Scientist: What surface does this nanobody cover?

Colleague: A patch of strands and neighboring loops on an OB-fold nucleic acid binding domain-containing protein from unclassified Bdellovibrionales. All the structures and binding outcomes here are computer predictions, not measurements.

Scientist: Here are the sequences, numbered sequentially rather than by an antibody scheme.

Target: MKASKLNVVTGILSPISWNTNNEVVEYSVYTDKDEDILLKGKNLDSNFRFFKNQKVKVSGNFLSSSSDLRVFQASRIEKSDDTV

Starting binder: DVQLVESGGGLVQPGGSLRLSCAASGRTSGLLLSGWFRQAPGKEREFVVAIFDTGRTYDAVSLEGRFTISRDNAKNTVYLQINSLRPEDTAVYYCASGELRILPDGTLRLIKTYWGQGTLVTVSS

Predicted structure:
Amino acid sequence: MKASKLNVVTGILSPISWNTNNEVVEYSVYTDKDEDILLKGKNLDSNFRFFKNQKVKVSGNFLSSSSDLRVFQASRIEKSDDTV
Amino acid sequence: DVQLVESGGGLVQPGGSLRLSCAASGRTSGLLLSGWFRQAPGKEREFVVAIFDTGRTYDAVSLEGRFTISRDNAKNTVYLQINSLRPEDTAVYYCASGELRILPDGTLRLIKTYWGQGTLVTVSS
Repeated sequence: MKASKLNVVTGILSPISWNTNNEVVEYSVYTDKDEDILLKGKNLDSNFRFFKNQKVKVSGNFLSSSSDLRVFQASRIEKSDDTV
Repeated sequence: DVQLVESGGGLVQPGGSLRLSCAASGRTSGLLLSGWFRQAPGKEREFVVAIFDTGRTYDAVSLEGRFTISRDNAKNTVYLQINSLRPEDTAVYYCASGELRILPDGTLRLIKTYWGQGTLVTVSS
């Protein structure tokens, strides 16, 4: 695979928005600087559910956005911990 | 601003039960989502259970229904009932509450999270 330069963000993968049926529709990475970075990545829905509320390392690129939050286009997500 | 204060932690024996409380004070009217997280020694903080202002709840599947969230609107207090306690439930339990914005399509988006300082639960014989 040939990948462009990727950024990495680390933090707790957290639900951040819910539809009118209270189902999670968006996730963020909540960083140690108390920032929610909104994630995009339609092919990653099952990964988001699997890693929900865990510390993750997300690879991807920031998008230009007019929203309240920085937006990150996720390409890859993996658990970020040091347990043996 | 908003302050969250947990209480009810302590030392319990395996198989016991415990009820944690989270009292909110300050400007609480916009807090539409409340929940509990926990952090065991040497582990990352993990989600336990949450409740919306509508009363809808959801929980972490791995906890097998042993954790029940409820709320008392008159007291601005959220509770966590923990049953059938096991040693692996030993952790600091954190209350969290979310201020939500309603987007034009009806979607709720979290815009601010408030955290309590935590209450320690120790399960040992």

Is binding diminished in the L100Y/L108S variant?

Colleague: Yes, predicted binding is greatly diminished. In the binder's CDR3, Leu100 grazes target Trp18, and Leu108 forms a backbone-to-backbone hydrogen bond with it. The variant cannot be placed reliably on the target, and neither substitution can be blamed alone. The starting design stays.

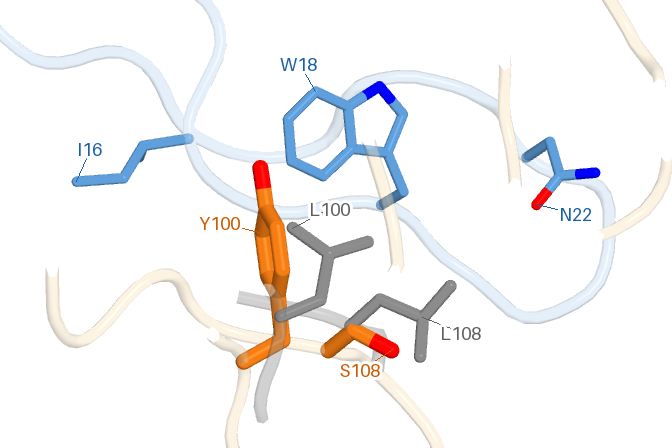
L100Y/L108S near target Ile16, Trp18 and Asn22, with old side chains gray, new ones orange and target residues blue. In every panel, a dashed line is a polar contact in that particular model; the text goes by what most predictions agree on, which may be fewer bonds.

Scientist: How does L108R alone change binding?

Colleague: It boosts predicted binding. Binder Arg108 keeps the backbone bond to target Trp18 and adds a hydrogen bond to target Asn22. The long, polar side chain probably helps by reaching a partner that leucine cannot use. This becomes the best design so far.

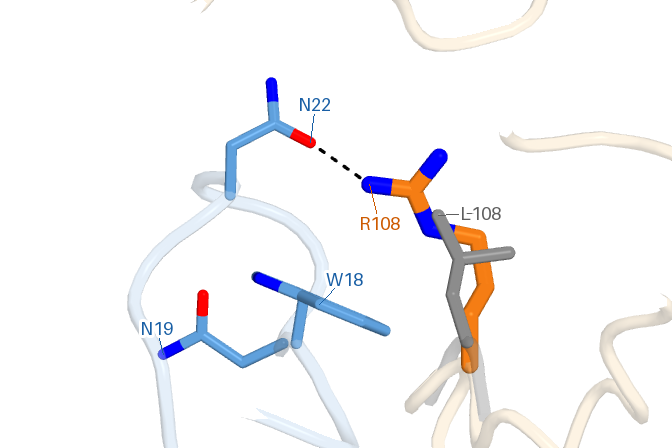
L108R beside target Trp18, Asn19 and Asn22.

Scientist: Weaker or stronger with L110M added?

Colleague: Neither, by prediction. This CDR3 position keeps its backbone bond to target Ile16 but stops packing against it. Gains elsewhere, including binder Leu100 settling against target Trp18, may compensate. Leucine stays.

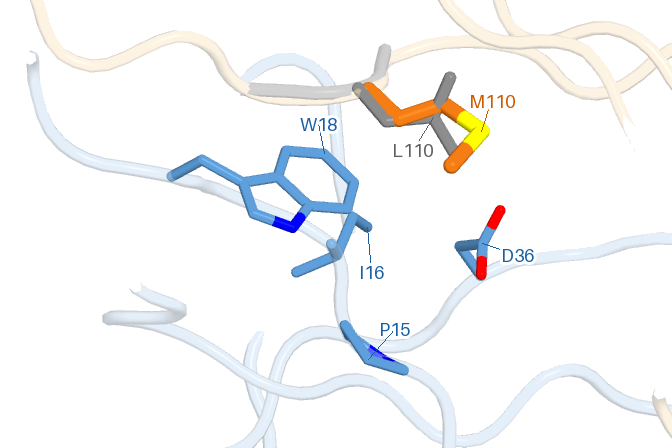
L110M with target Pro15, Ile16, Trp18 and Asp36.

Scientist: Does S34T/L110K diminish binding?

Colleague: No, modelled binding is enhanced. Binder Lys110 gives up leucine's packing against target Ile16, keeps the backbone bond, and forms a salt bridge with target Asp36. Position 34, in CDR1, has no lasting target contact as serine or threonine. The charge pair is a plausible explanation, but the substitutions are not separated. Both carry forward.

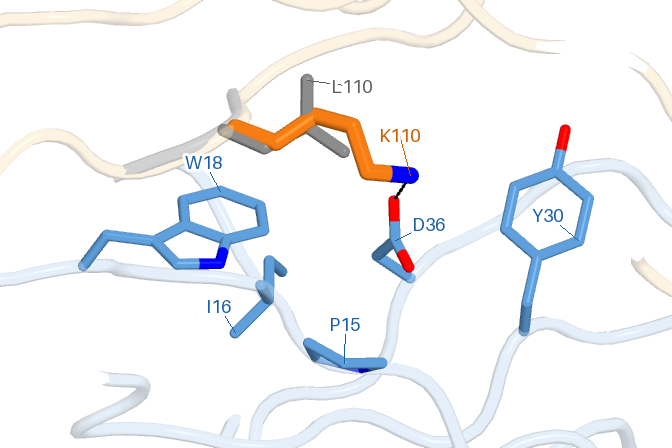
L110K with target Ile16, Trp18, Tyr30 and Asp36.

Scientist: Briefly, what does R56H do?

Colleague: It improves predicted binding and is kept. Arginine and histidine at this CDR2 position both rest against target Asn22, so the contacts don't explain the gain.

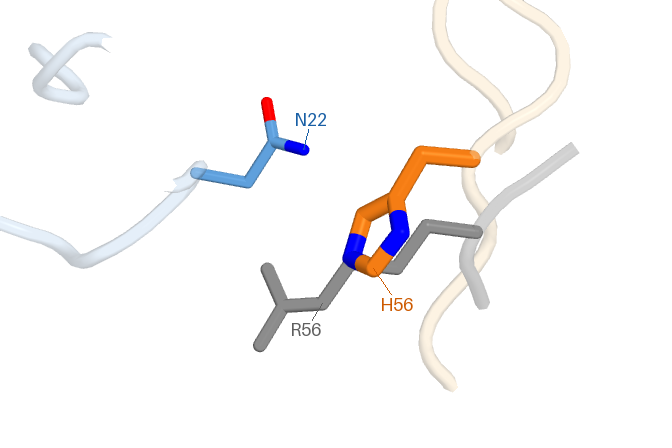
R56H next to target Asn22.

Scientist: Is the binder weaker or stronger with L100R?

Colleague: Much weaker in the prediction. Binder Leu100 brushes target Trp18, whereas arginine finds no steady partner. Binder Arg109 and Ile111 also lose their packing against target Ser17 and Asp68, respectively. Despite new packing elsewhere, a charge here may unsettle CDR3, and leucine remains.

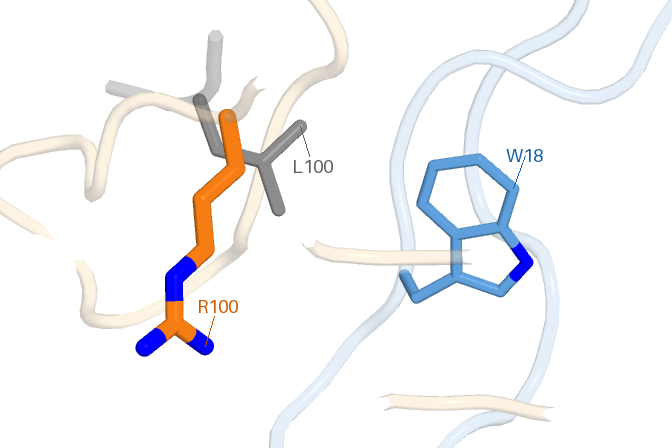
L100R near target Trp18.

Scientist: Is binding diminished with R108F?

Colleague: Yes, computed binding falls sharply. The backbone bond to target Trp18 survives, but phenylalanine's ring cannot replace the hydrogen bond to target Asn22, and binder Ile111 slips off target Asp68. With leucine also faring worse than arginine, this position seems to reward polar reach over hydrophobic bulk. Arginine stays.

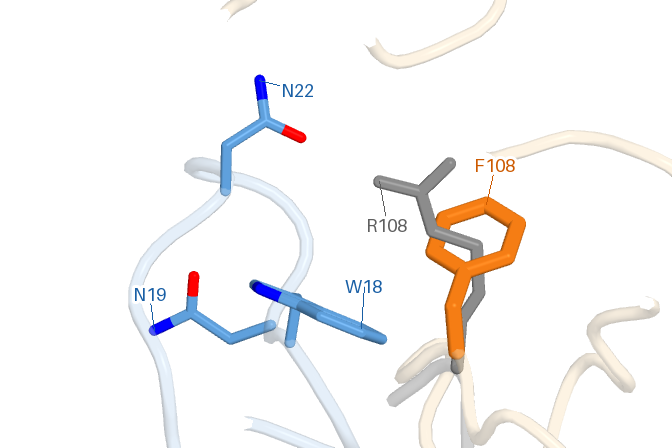
R108F with target Trp18, Asn19 and Asn22.

Scientist: How does L33F affect binding?

Colleague: It severely erodes predicted binding and is dropped. Both side chains at this CDR1 position lie against target Trp18, so the contacts leave the loss unexplained. Perhaps the larger, rigid ring fits less well.

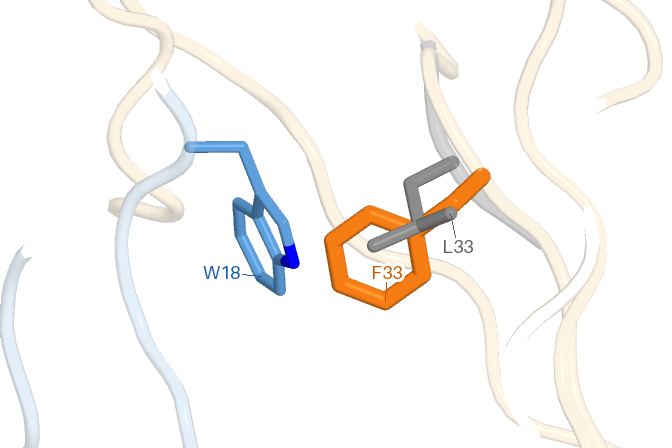
L33F beside target Trp18.

Scientist: Weaker or stronger with T107G?

Colleague: Weaker, as modelled. Thr107 in CDR3 lightly contacts target Ser17, Trp18, Asn19 and Val25, while glycine skims Trp18, Asn19 and Thr20. Binder Phe47 gains packing with target Asn53, but binder Ile111 leaves target Asp68. Glycine may make the loop too flexible. Threonine is retained.

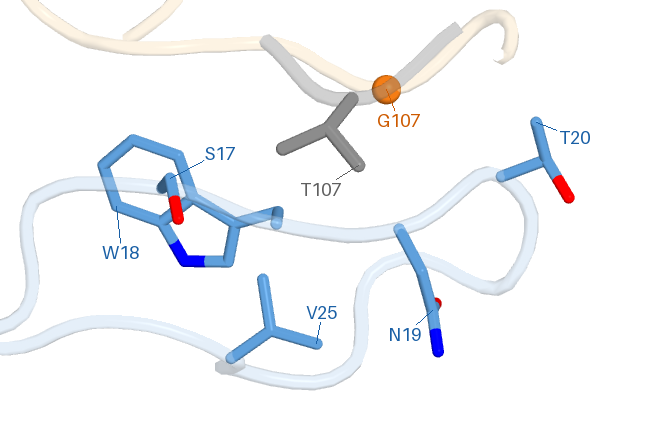
T107G among target Ser17, Trp18, Asn19, Thr20 and Val25.

Scientist: Does the R109S variant show diminished binding?

Colleague: Yes, the predicted loss is large. Arg109 in CDR3 lies against target Ser17 and forms a salt bridge with target Glu26, though close to the target's positive Lys40. Serine hydrogen-bonds to Ser17 but forfeits the bridge, and binder Arg101 and Ile111 both lose their hold on target Asp68. Arginine's charge pairing apparently outweighs any repulsion, and it stays.

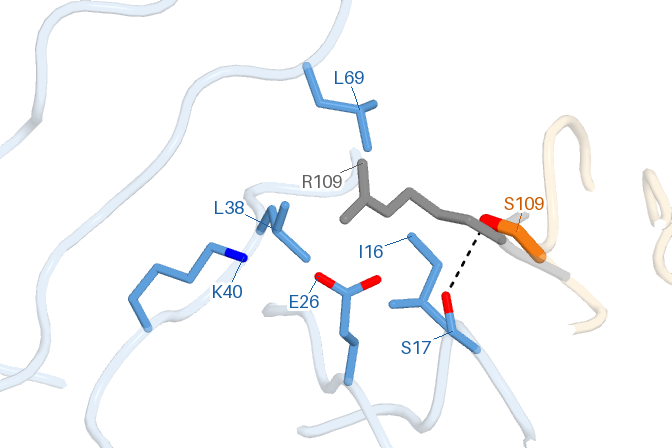
R109S with target Ser17, Glu26, Lys40 and Leu69.

Scientist: How does Y58G/I111R change binding?

Colleague: It erodes computed binding. Tyr58 in CDR2 grazes target Trp18, while glycine only brushes target Lys52. In CDR3, Arg111 replaces isoleucine's packing against target Asp68 with a salt bridge, but binder Arg101 loses its own bridge there. That looks like an exchange with little net benefit, though either substitution could cause the decline. Neither is kept.

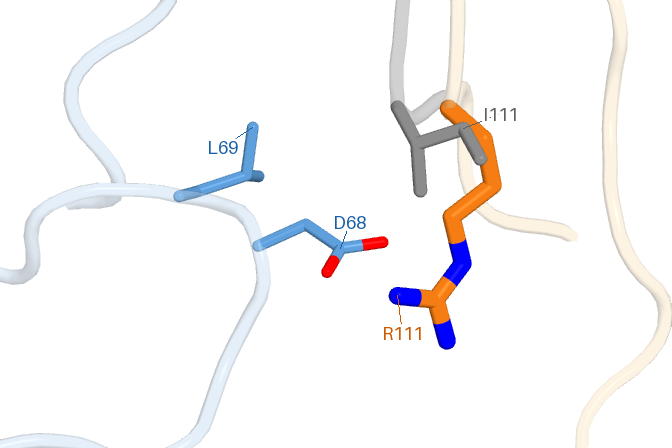
I111R near target Asp68 and Leu69.

Scientist: And G106V, weaker or stronger?

Colleague: Far weaker, by prediction. Gly106 in CDR3 makes only glancing contact with target Trp18 and Thr20, and with valine no dependable binding arrangement emerges. The loop may need glycine's small size or its access to unusual backbone angles. Glycine remains.

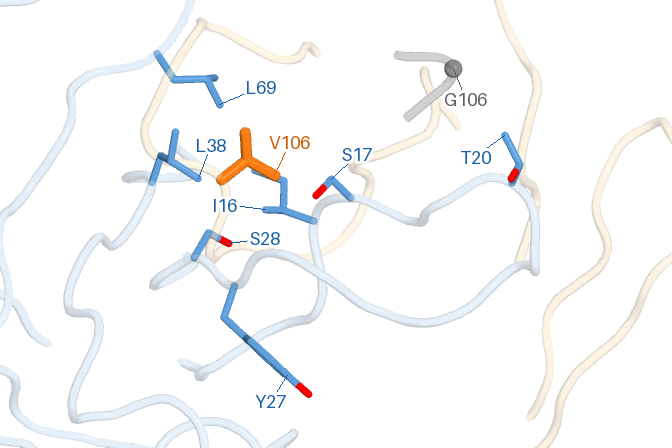
G106V laid onto the earlier design's pose, with target Ile16, Ser17, Thr20 and Tyr27.

Scientist: Is binding diminished by H56R/R101E?

Colleague: Yes, it is predicted to diminish. Binder position 56 contacts target Asn22 either way. In CDR3, Glu101 turns a salt bridge with target Asp68 into a meeting of negative charges, and binder Ile111 loses its packing there. Repulsion is plausible, but H56R also undoes an earlier gain, so the cost cannot be assigned. Both are dropped.

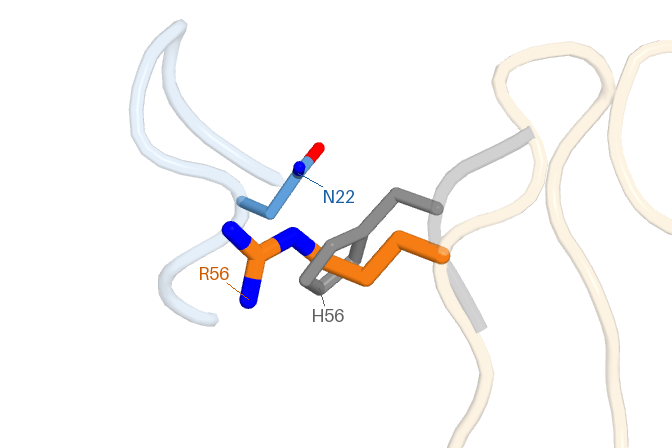
H56R beside target Asn22.

Scientist: What does Y58N do to binding?

Colleague: It leaves modelled binding about as it is. Binder Tyr58 only grazes target Trp18, and asparagine makes no consistent contact, suggesting that the tyrosine contributes little. The best design so far is unchanged.

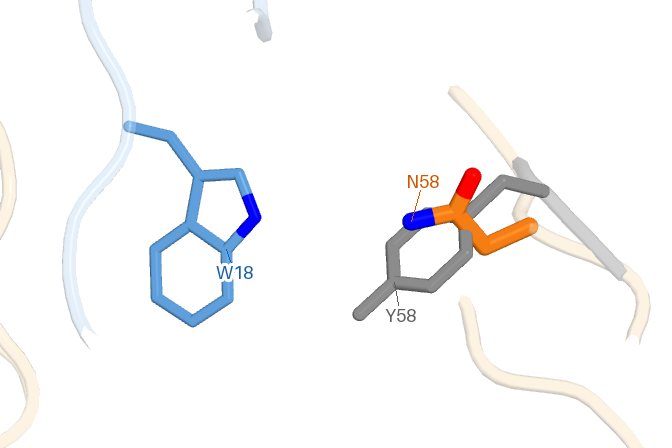
Y58N near target Trp18.

Scientist: Weaker or stronger with K110H?

Colleague: Much weaker, as computed. In the best design so far, binder Lys110 has both packing and a backbone bond with target Ile16. Histidine keeps these and adds packing against target Trp18, but loses the salt bridge to target Asp36. Binder Ile111 also leaves target Asp68. Histidine is mostly uncharged, so this supports a role for lysine's charge. Lysine stays.

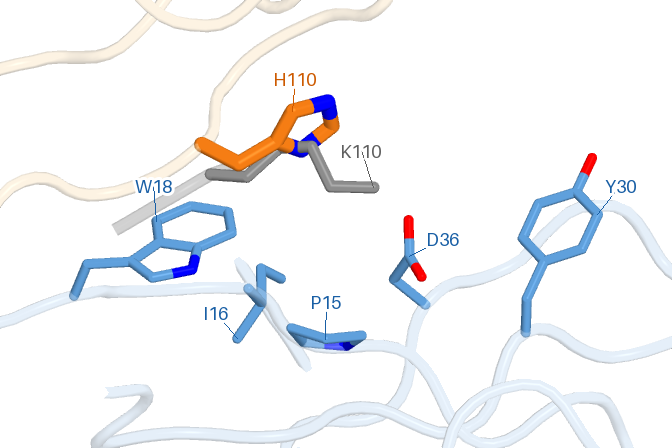
K110H with target Ile16, Trp18, Tyr30 and Asp36.

Scientist: Is binding diminished in the Y58I variant?

Colleague: No, predicted binding is enhanced. Binder Ile58 packs against target Trp18, which tyrosine merely brushes and asparagine and glycine miss. A compact, branched hydrophobic side chain seems to suit that ring. The substitution is kept.

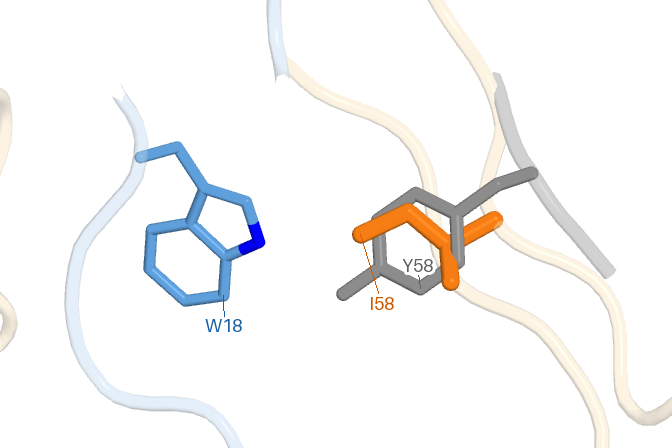
Y58I beside target Trp18.

Scientist: Which design is best overall?

Colleague: The one carrying S34T/R56H/Y58I/L108R/L110K. It is predicted to bind far better than the start, with a confidently modelled interface.

Final binder: DVQLVESGGGLVQPGGSLRLSCAASGRTSGLLLTGWFRQAPGKEREFVVAIFDTGHTIDAVSLEGRFTISRDNAKNTVYLQINSLRPEDTAVYYCASGELRILPDGTRRKIKTYWGQGTLVTVSS

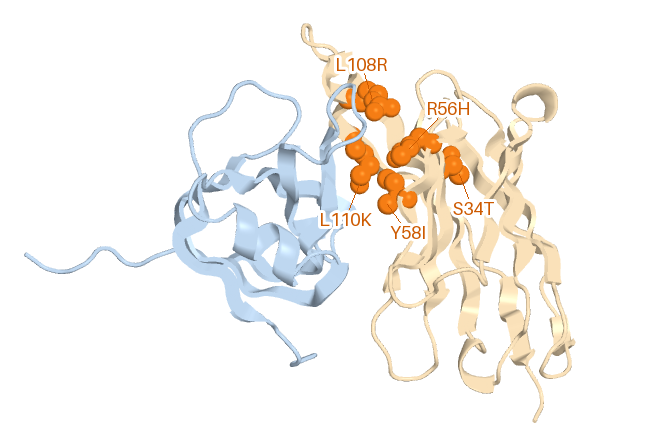
The whole final complex, with the target pale blue, the binder pale orange and side chains that differ from the start as orange spheres.

Scientist: So what does this target want from a binder?

Colleague: The predictions favor hydrophobic packing around target Trp18, supplied by binder Leu33, Phe52 and Ile58, and a CDR3 whose backbone at 108 and 110 pairs with target Trp18 and Ile16. They also favor long, positive side chains with specific partners: binder Arg108 with target Asn22, Arg109 with target Glu26, Lys110 with target Asp36 and, less certainly, Arg101 with target Asp68.

Histidine is preferred over arginine at binder position 56. Binder Ile111 rests against target Asp68, a contact that many poorer variants lose. The binder's Glu44 also meets target Lys55, its Phe47 meets target Asn53, and its Thr113 and Trp115 meet target Tyr30, though no variant tests those positions.

On the binder, the predictions argue against phenylalanine at 33 or 108 and against removing the charge at 109 or 110. They also favor leaving Leu100, Gly106 and Thr107 in place: these hardly contact the target, but may hold CDR3 in shape.